# Designing an antibody against a Phenylobacterium DUF2188 protein

The target is a DUF2188 domain-containing protein from an unclassified Phenylobacterium, possibly just one domain of it. The site is mostly beta strand, with adjoining loops, and mixes hydrophobic and charged side chains.

Target sequence: MADYALFSRGQIWTLHCSLGWVRGYSTRTDALEAMTLALKGDPSAAAARLLLQDETGLVTSPPPHAFLQPG

The binder is an antibody Fv, starting from: VH: EVQLVQSGAEVKKPGESLKISCKASGYNFTYYYIGWVRQMPGKGLEWMGIIYPSSSVTRYSPSFQGQVTISADKSISTAYLQWSSLKASDTAMYYCARELFYSPYYDYWGQGTLVTVSS VL: DIQMTQSPSSLSASVGDRVTITCQASQDIIIFLNWYQQKPGKAPKLLIYDADNLHTGVPSRFSGSGSGTDFTLTISSLQPEDIATYYCQQRGLDPPWTFGQGTKVEIK

The two are predicted to dock like this:
Amino acid sequence: MADYALFSRGQIWTLHCSLGWVRGYSTRTDALEAMTLALKGDPSAAAARLLLQDETGLVTSPPPHAFLQPG
Amino acid sequence: EVQLVQSGAEVKKPGESLKISCKASGYNFTYYYIGWVRQMPGKGLEWMGIIYPSSSVTRYSPSFQGQVTISADKSISTAYLQWSSLKASDTAMYYCARELFYSPYYDYWGQGTLVTVSS
Amino acid sequence: DIQMTQSPSSLSASVGDRVTITCQASQDIIIFLNWYQQKPGKAPKLLIYDADNLHTGVPSRFSGSGSGTDFTLTISSLQPEDIATYYCQQRGLDPPWTFGQGTKVEIK
Repeated sequence: MADYALFSRGQIWTLHCSLGWVRGYSTRTDALEAMTLALKGDPSAAAARLLLQDETGLVTSPPPHAFLQPG
Repeated sequence: EVQLVQSGAEVKKPGESLKISCKASGYNFTYYYIGWVRQMPGKGLEWMGIIYPSSSVTRYSPSFQGQVTISADKSISTAYLQWSSLKASDTAMYYCARELFYSPYYDYWGQGTLVTVSS
Repeated sequence: DIQMTQSPSSLSASVGDRVTITCQASQDIIIFLNWYQQKPGKAPKLLIYDADNLHTGVPSRFSGSGSGTDFTLTISSLQPEDIATYYCQQRGLDPPWTFGQGTKVEIK
């Protein structure tokens, strides 16, 4: 079961996974796409805890199914 | 107050088993890794591995894979480092430290457990 | 695996001197580098995370810089209490998250 966090860090966006890795992206959109791909490949994705910072700095905890639906 | 309290110093002989502990208190254990770091006498810090107690997922440095076991009992907020058969080269100070999974740095450390393995 | 090389391995400096310690990664780690201070007989303490962020309570004479493979820890005016060994650690993409070999700082 993996948890994910996405935060702005200076000029990059960092995606953290509780499996131990971190990745940097130039845009939030690219980081979200990477997170979405990781969730789609995770059999336990429904149990993931998400912590996502938006462009204004606000942190929210949306459920994973928001990223597993088409559109 | 955040605390990581490690078990006391150990004096062992080669071939003996050992399990040392790191008890955490004062914070939400479920979002933090517990990492283990070795420091041989007069030497630098060596990353050994981590556990995410919420899922029991472990990662090991290749130098320590198969040499030690990292485990946790989240019901008592305790992580463990364990050897099935100690060697003299295991003589070192062993630290535990916590790391928030989305703030990847060790912000609080245990006091260390000195393990001495001699014939 | 990513190797971390610190320079110098030791140094002696006078109180008030500017001290610079470097850390080089064997591959690109972006900004994912932390600095720790360890005084004799004590556990390490975090100084700087993610290359240039000063941890809460760390004196402002400490600063970090760099990205990619080359990183620097600077003590702008060395104090007697700064006698310690300093370690970088890469905490990047995948484990193992290796430490540099350390830099011992002494007062002359």

Heavy and light chain residues carry the prefixes H: and L:, target residues have none, and numbering is sequential along each chain. Structures and outcomes are computed, not measured, and each effect reflects how a predicted interface scores. Every variant is compared with the parent sequence, the best design so far.

1. What does H:Y102V do? This CDR-H3 tyrosine lies against A5, F7, H16 and L51 on the target's strands. The variant scores far below the parent sequence and yields no reliable pose. Valine is probably too short to cover this largely hydrophobic patch.

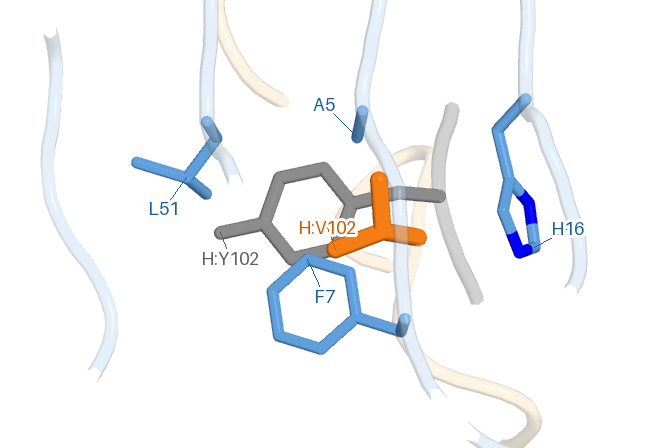
H:Y102V beside A5, F7, H16 and L51, with the old side chain gray, the new one orange and target residues blue. Each close-up shows one of several predicted models, with close polar atoms joined by dashes; a bond that most other predictions lack is treated as absent in the text.

2. How does H:Y102E fare in the same tyrosine's place on that patch? It too scores far below the parent sequence, with no trustworthy placement. Losing the ring and putting a charge against greasy side chains are both likely costs.

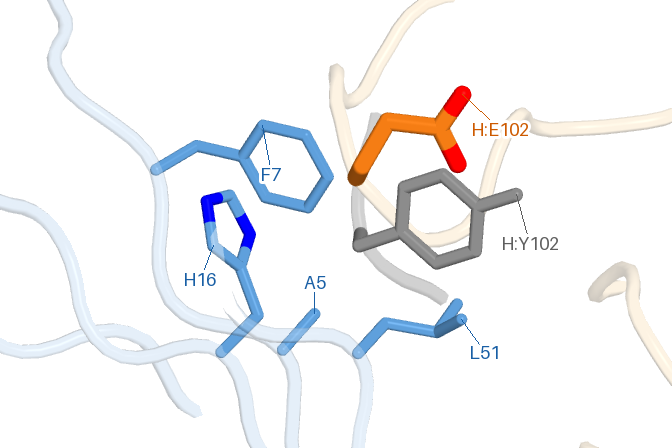
H:Y102E with A5, F7, H16 and L51.

3. What happens with H:Y33S, H:F101L and L:G92R together? H:Y33 hydrogen bonds to the backbone of C17, S18 and G20, H:F101 rests on D3–A5 and H16–S18, and L:G92 grazes V22. The variant lands far below the parent sequence, and its pose is uncertain. Removing two well-connected rings is a plausible cause, though no mutation is isolated.

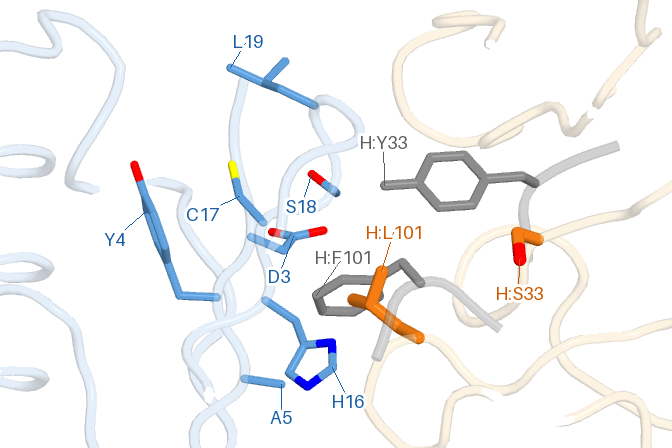
H:F101L and H:Y33S with D3–A5 and H16–L19.

4. What about H:Y31W, H:Y102N and L:D94V? H:Y31 leans on R49, H:Y102 covers its hydrophobic patch, and L:D94 forms a salt bridge with R23. This combination scores far below the parent sequence, without a dependable model. Given the first two variants, losing the H:Y102 ring could be enough, so the other mutations remain hard to judge.

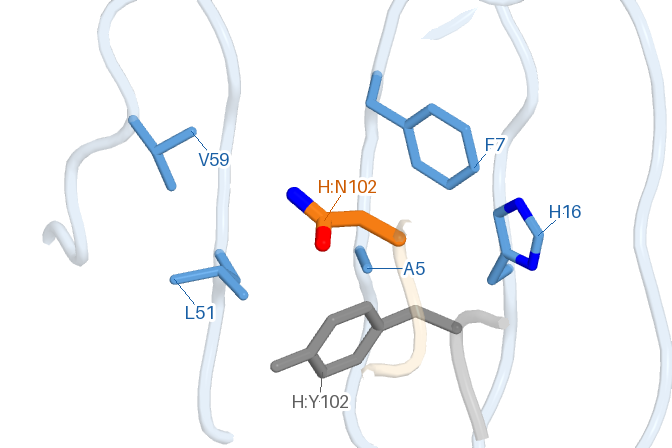
H:Y102N with A5, F7, H16, L51 and V59.

5. Where do H:Y33E, H:Y52N, L:I31V and L:D94S lead? H:Y33 holds the backbone around S18, H:Y52 hydrogen bonds to D3 and R49, L:I31 touches R9, and L:D94 pairs with R23. The result scores far below the parent sequence and cannot be placed with confidence. Several polar anchors change at once, which may explain the drop.

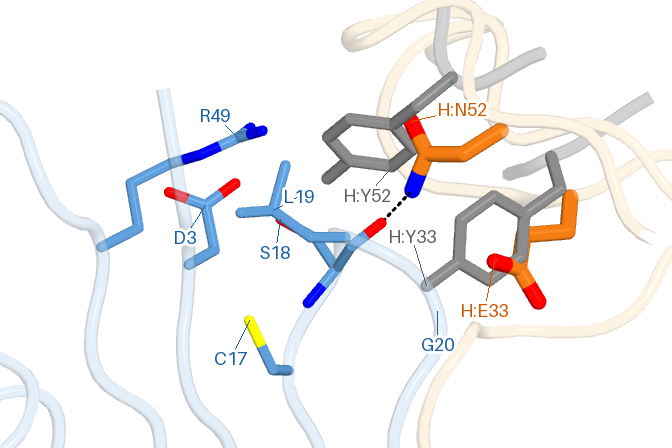
H:Y33E and H:Y52N with D3, C17–G20 and R49.

6. How do H:S55Y, H:F101N and L:D94W combine? The serine brushes M1, the phenylalanine spans two strands, and the aspartate pairs with R23. The variant scores below the parent sequence, again with an unreliable pose. The missing central ring or salt bridge could be responsible, as could the added bulk.

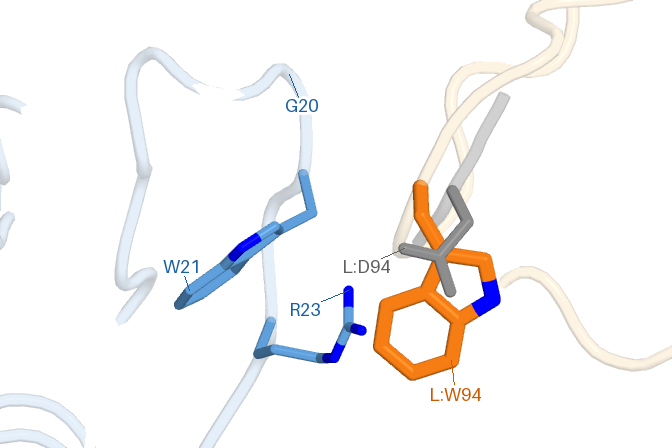
L:D94W laid onto the earlier design's pose, with G20, W21 and R23.

7. What is the effect of H:T30D? This CDR-H1 threonine hydrogen bonds to R49 through both side chain and backbone. The variant scores far above the parent sequence and takes its place. Aspartate forms a salt bridge with R49, while H:Y52 gives up its hydrogen bond to that arginine. A negative charge apparently suits R49 better than neutral partners do.

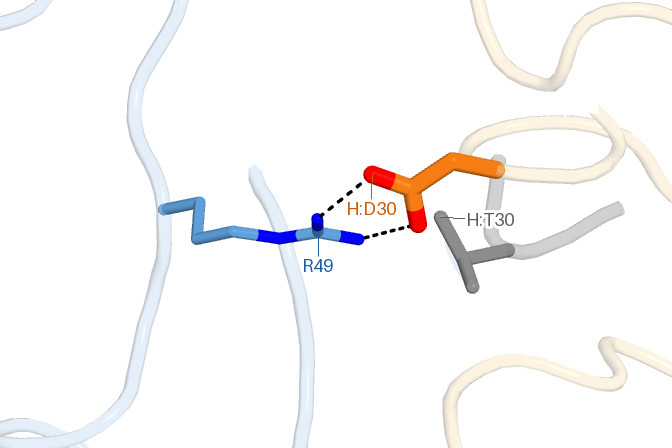
H:T30D with R49.

8. What does H:V57G change? The valine, in CDR-H2, rests against L19. With glycine, the design scores below the parent sequence. The position no longer makes steady contact, so the likely cost is a small piece of hydrophobic packing.

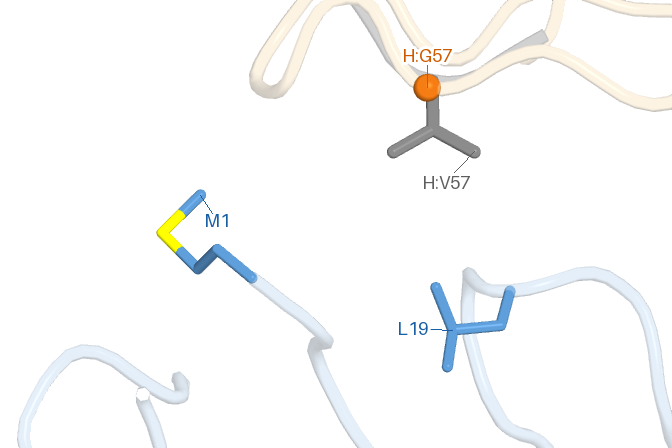
H:V57G with M1 and L19.

9. How does H:F101I do on its own? The ring covers D3–A5 and H16–S18 in the middle of the site. Isoleucine scores far below the parent sequence. It makes a backbone hydrogen bond to H16, but the pose shifts. Despite new contacts elsewhere, H:D30 loses its salt bridge and H:Y33 its bonds to C17 and S18. The flat ring seems to seat the antibody in a way this branched side chain cannot.

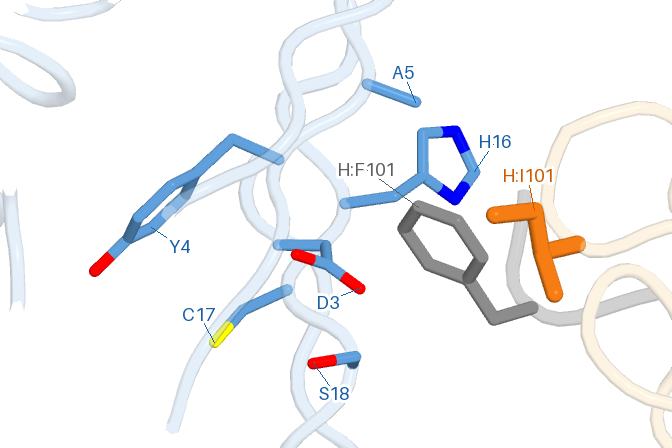
H:F101I with D3–A5 and H16–S18.

10. And H:Y102F, which removes only the hydroxyl from the ring on A5, F7, H16 and L51? It scores below the parent sequence. Phenylalanine keeps all four contacts and adds a backbone hydrogen bond to R9, so the contacts do not explain the decline. Still, the smaller penalty than with valine or glutamate suggests that the ring does much of the work.

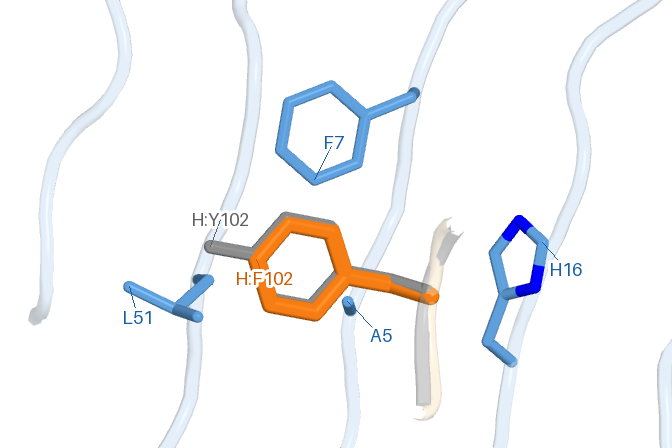
H:Y102F with A5, F7, H16 and L51.

11. What comes of H:Y31F, H:V57G and L:L93F? H:Y31 now touches R49 and L51, H:V57 meets L19, and L:L93 lies on R23, hydrogen bonding through its backbone to V22 and R23. The trio scores above the parent sequence, and all three mutations carry forward. H:F31 keeps its neighbors, H:G57 loses contact, and L:F93 spreads over V22, R23 and G24, though without the R23 hydrogen bond. H:R59 also gains a bond to the G20 backbone. Since H:V57G hurt alone, the gain probably involves one or both phenylalanines.

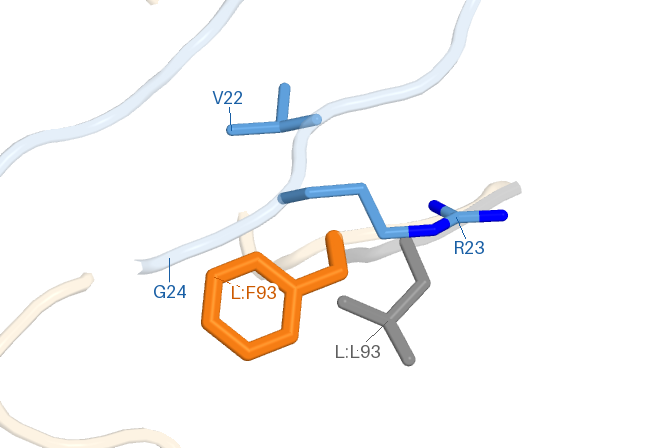
L:L93F with V22, R23 and G24.

12. What follows from H:Y52G, H:R59W and L:P95M? H:Y52 hydrogen bonds to D3 and touches S18, H:R59 bonds to the backbone of L19 and G20, and L:P95 skims G20. This variant scores far below the parent sequence. Glycine makes no lasting contact, tryptophan lies on L19 and G20 without hydrogen bonding, and methionine stays marginal. The H:D30 salt bridge disappears too. Packing alone seems a poor substitute for these polar links.

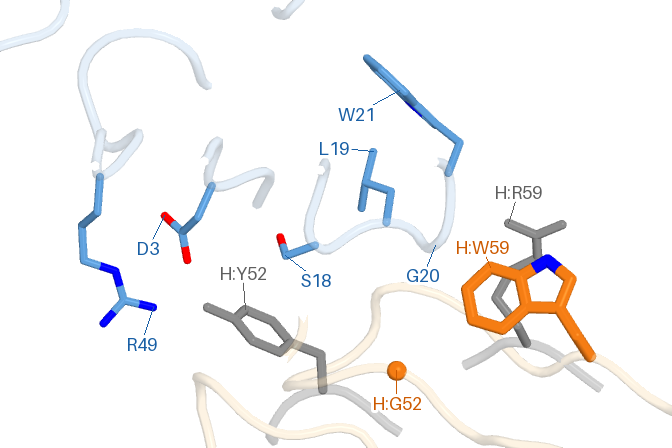
H:R59W and H:Y52G with D3, S18–W21 and R49.

13. How about H:F29S, H:P53L and L:R91V? Neither heavy chain residue has steady target contact, and L:R91 only brushes V22. The design scores far below the parent sequence. The replacements are just as peripheral, but contacts shift nearby, and H:R59 loses its bond to G20. Altered loop shape is possible, although the contacts offer no clear explanation.

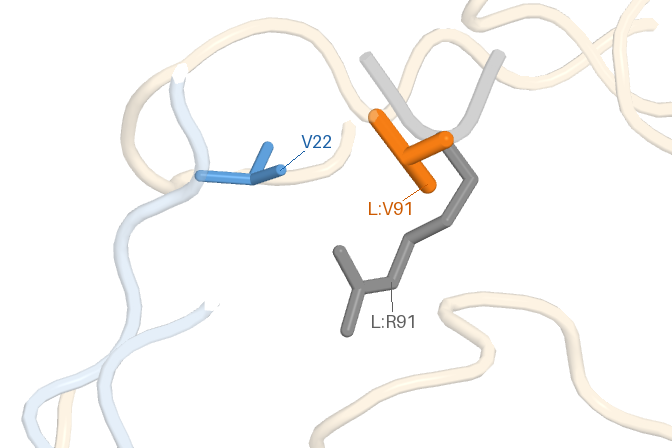
L:R91V with V22.

14. What do H:Y106F, L:R91I, L:F93D and L:D94E do together? H:Y106 makes no steady contact, L:R91 grazes V22, L:F93 covers V22–G24, and L:D94 pairs with R23. The variant scores about level with the parent sequence, which stays. Glutamate preserves the salt bridge, while L:D93 keeps the backbone bond to V22 and adds one to R23. This edge appears to accept polar contacts in exchange for aromatic packing, though opposing effects could be cancelling.

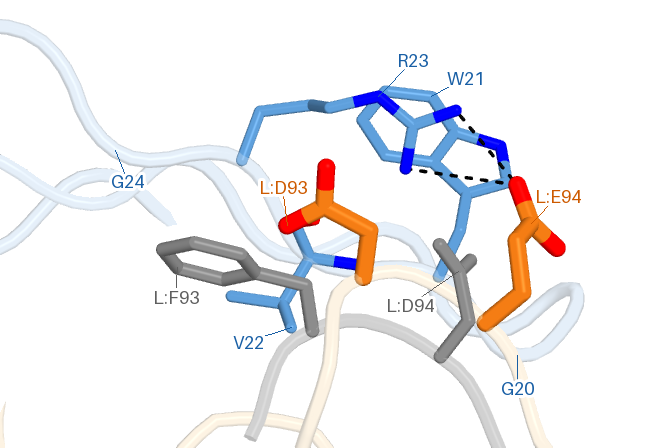
L:F93D and L:D94E with G20–G24.

15. How do H:F29S, H:S55G, H:E99S and H:L100K fare? Only H:S55 reaches the target with any regularity, and it just skims M1. The variant scores above the parent sequence, and all four mutations are kept. The new residues add no direct contacts, but neighboring H:S56 now hydrogen bonds to the M1 backbone and L:D94 packs against W21, while L:F93 loses some contacts. Glycine may let CDR-H2 settle against M1, but no single mutation can be credited. H:F29S is evidently tolerable here, despite its part in variant 13.

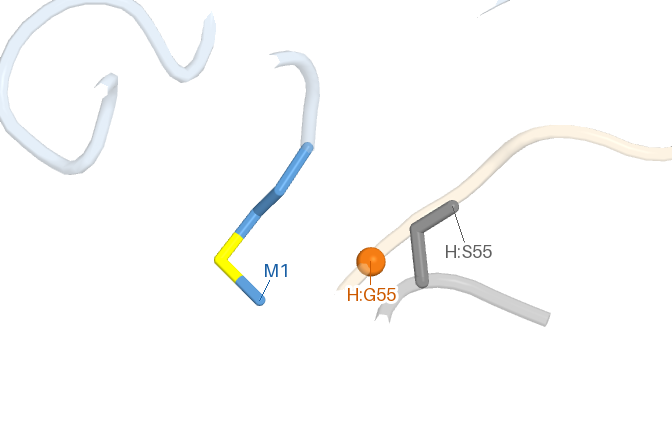
H:S55G with M1.

Variant 15 is the best design overall, scoring far above the start with a confidently predicted interface. It carries H:F29S, H:T30D, H:Y31F, H:S55G, H:V57G, H:E99S, H:L100K and L:L93F.

Final sequence: VH: EVQLVQSGAEVKKPGESLKISCKASGYNSDFYYIGWVRQMPGKGLEWMGIIYPSGSGTRYSPSFQGQVTISADKSISTAYLQWSSLKASDTAMYYCARSKFYSPYYDYWGQGTLVTVSS VL: DIQMTQSPSSLSASVGDRVTITCQASQDIIIFLNWYQQKPGKAPKLLIYDADNLHTGVPSRFSGSGSGTDFTLTISSLQPEDIATYYCQQRGFDPPWTFGQGTKVEIK

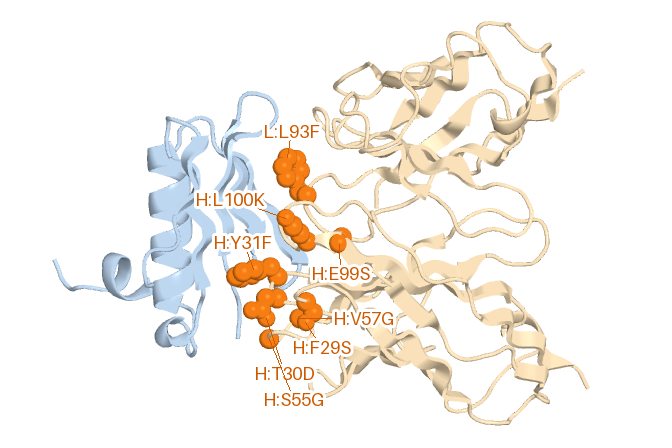
The final complex, with the target pale blue, the binder pale orange and side chains that differ from the start as orange spheres.

## What this target wants

The predictions favor an aromatic center: phenylalanine at H:101 across D3–A5 and H16–S18, and tyrosine at H:102 over A5, F7, H16 and L51. Around it, they favor acids facing the target's arginines. H:D30 opposite R49 is the clearest single gain, L:D50 pairs with R9, and either aspartate or glutamate at L:94 reaches R23.

The best models also keep H:Y33 and H:R59 hydrogen bonded to the C17–G20 backbone, H:Y52 to D3, and H:S56 to M1. Phenylalanines at H:31 and L:93 pack at the edges, though neither is shown to be essential.

The predictions argue against replacing the central rings with smaller or charged side chains, stripping several hydrogen bond partners at once, or removing the L19 contact without compensation. Residues with little target contact also deserve care, since changing them in groups moves the computed outcome in both directions.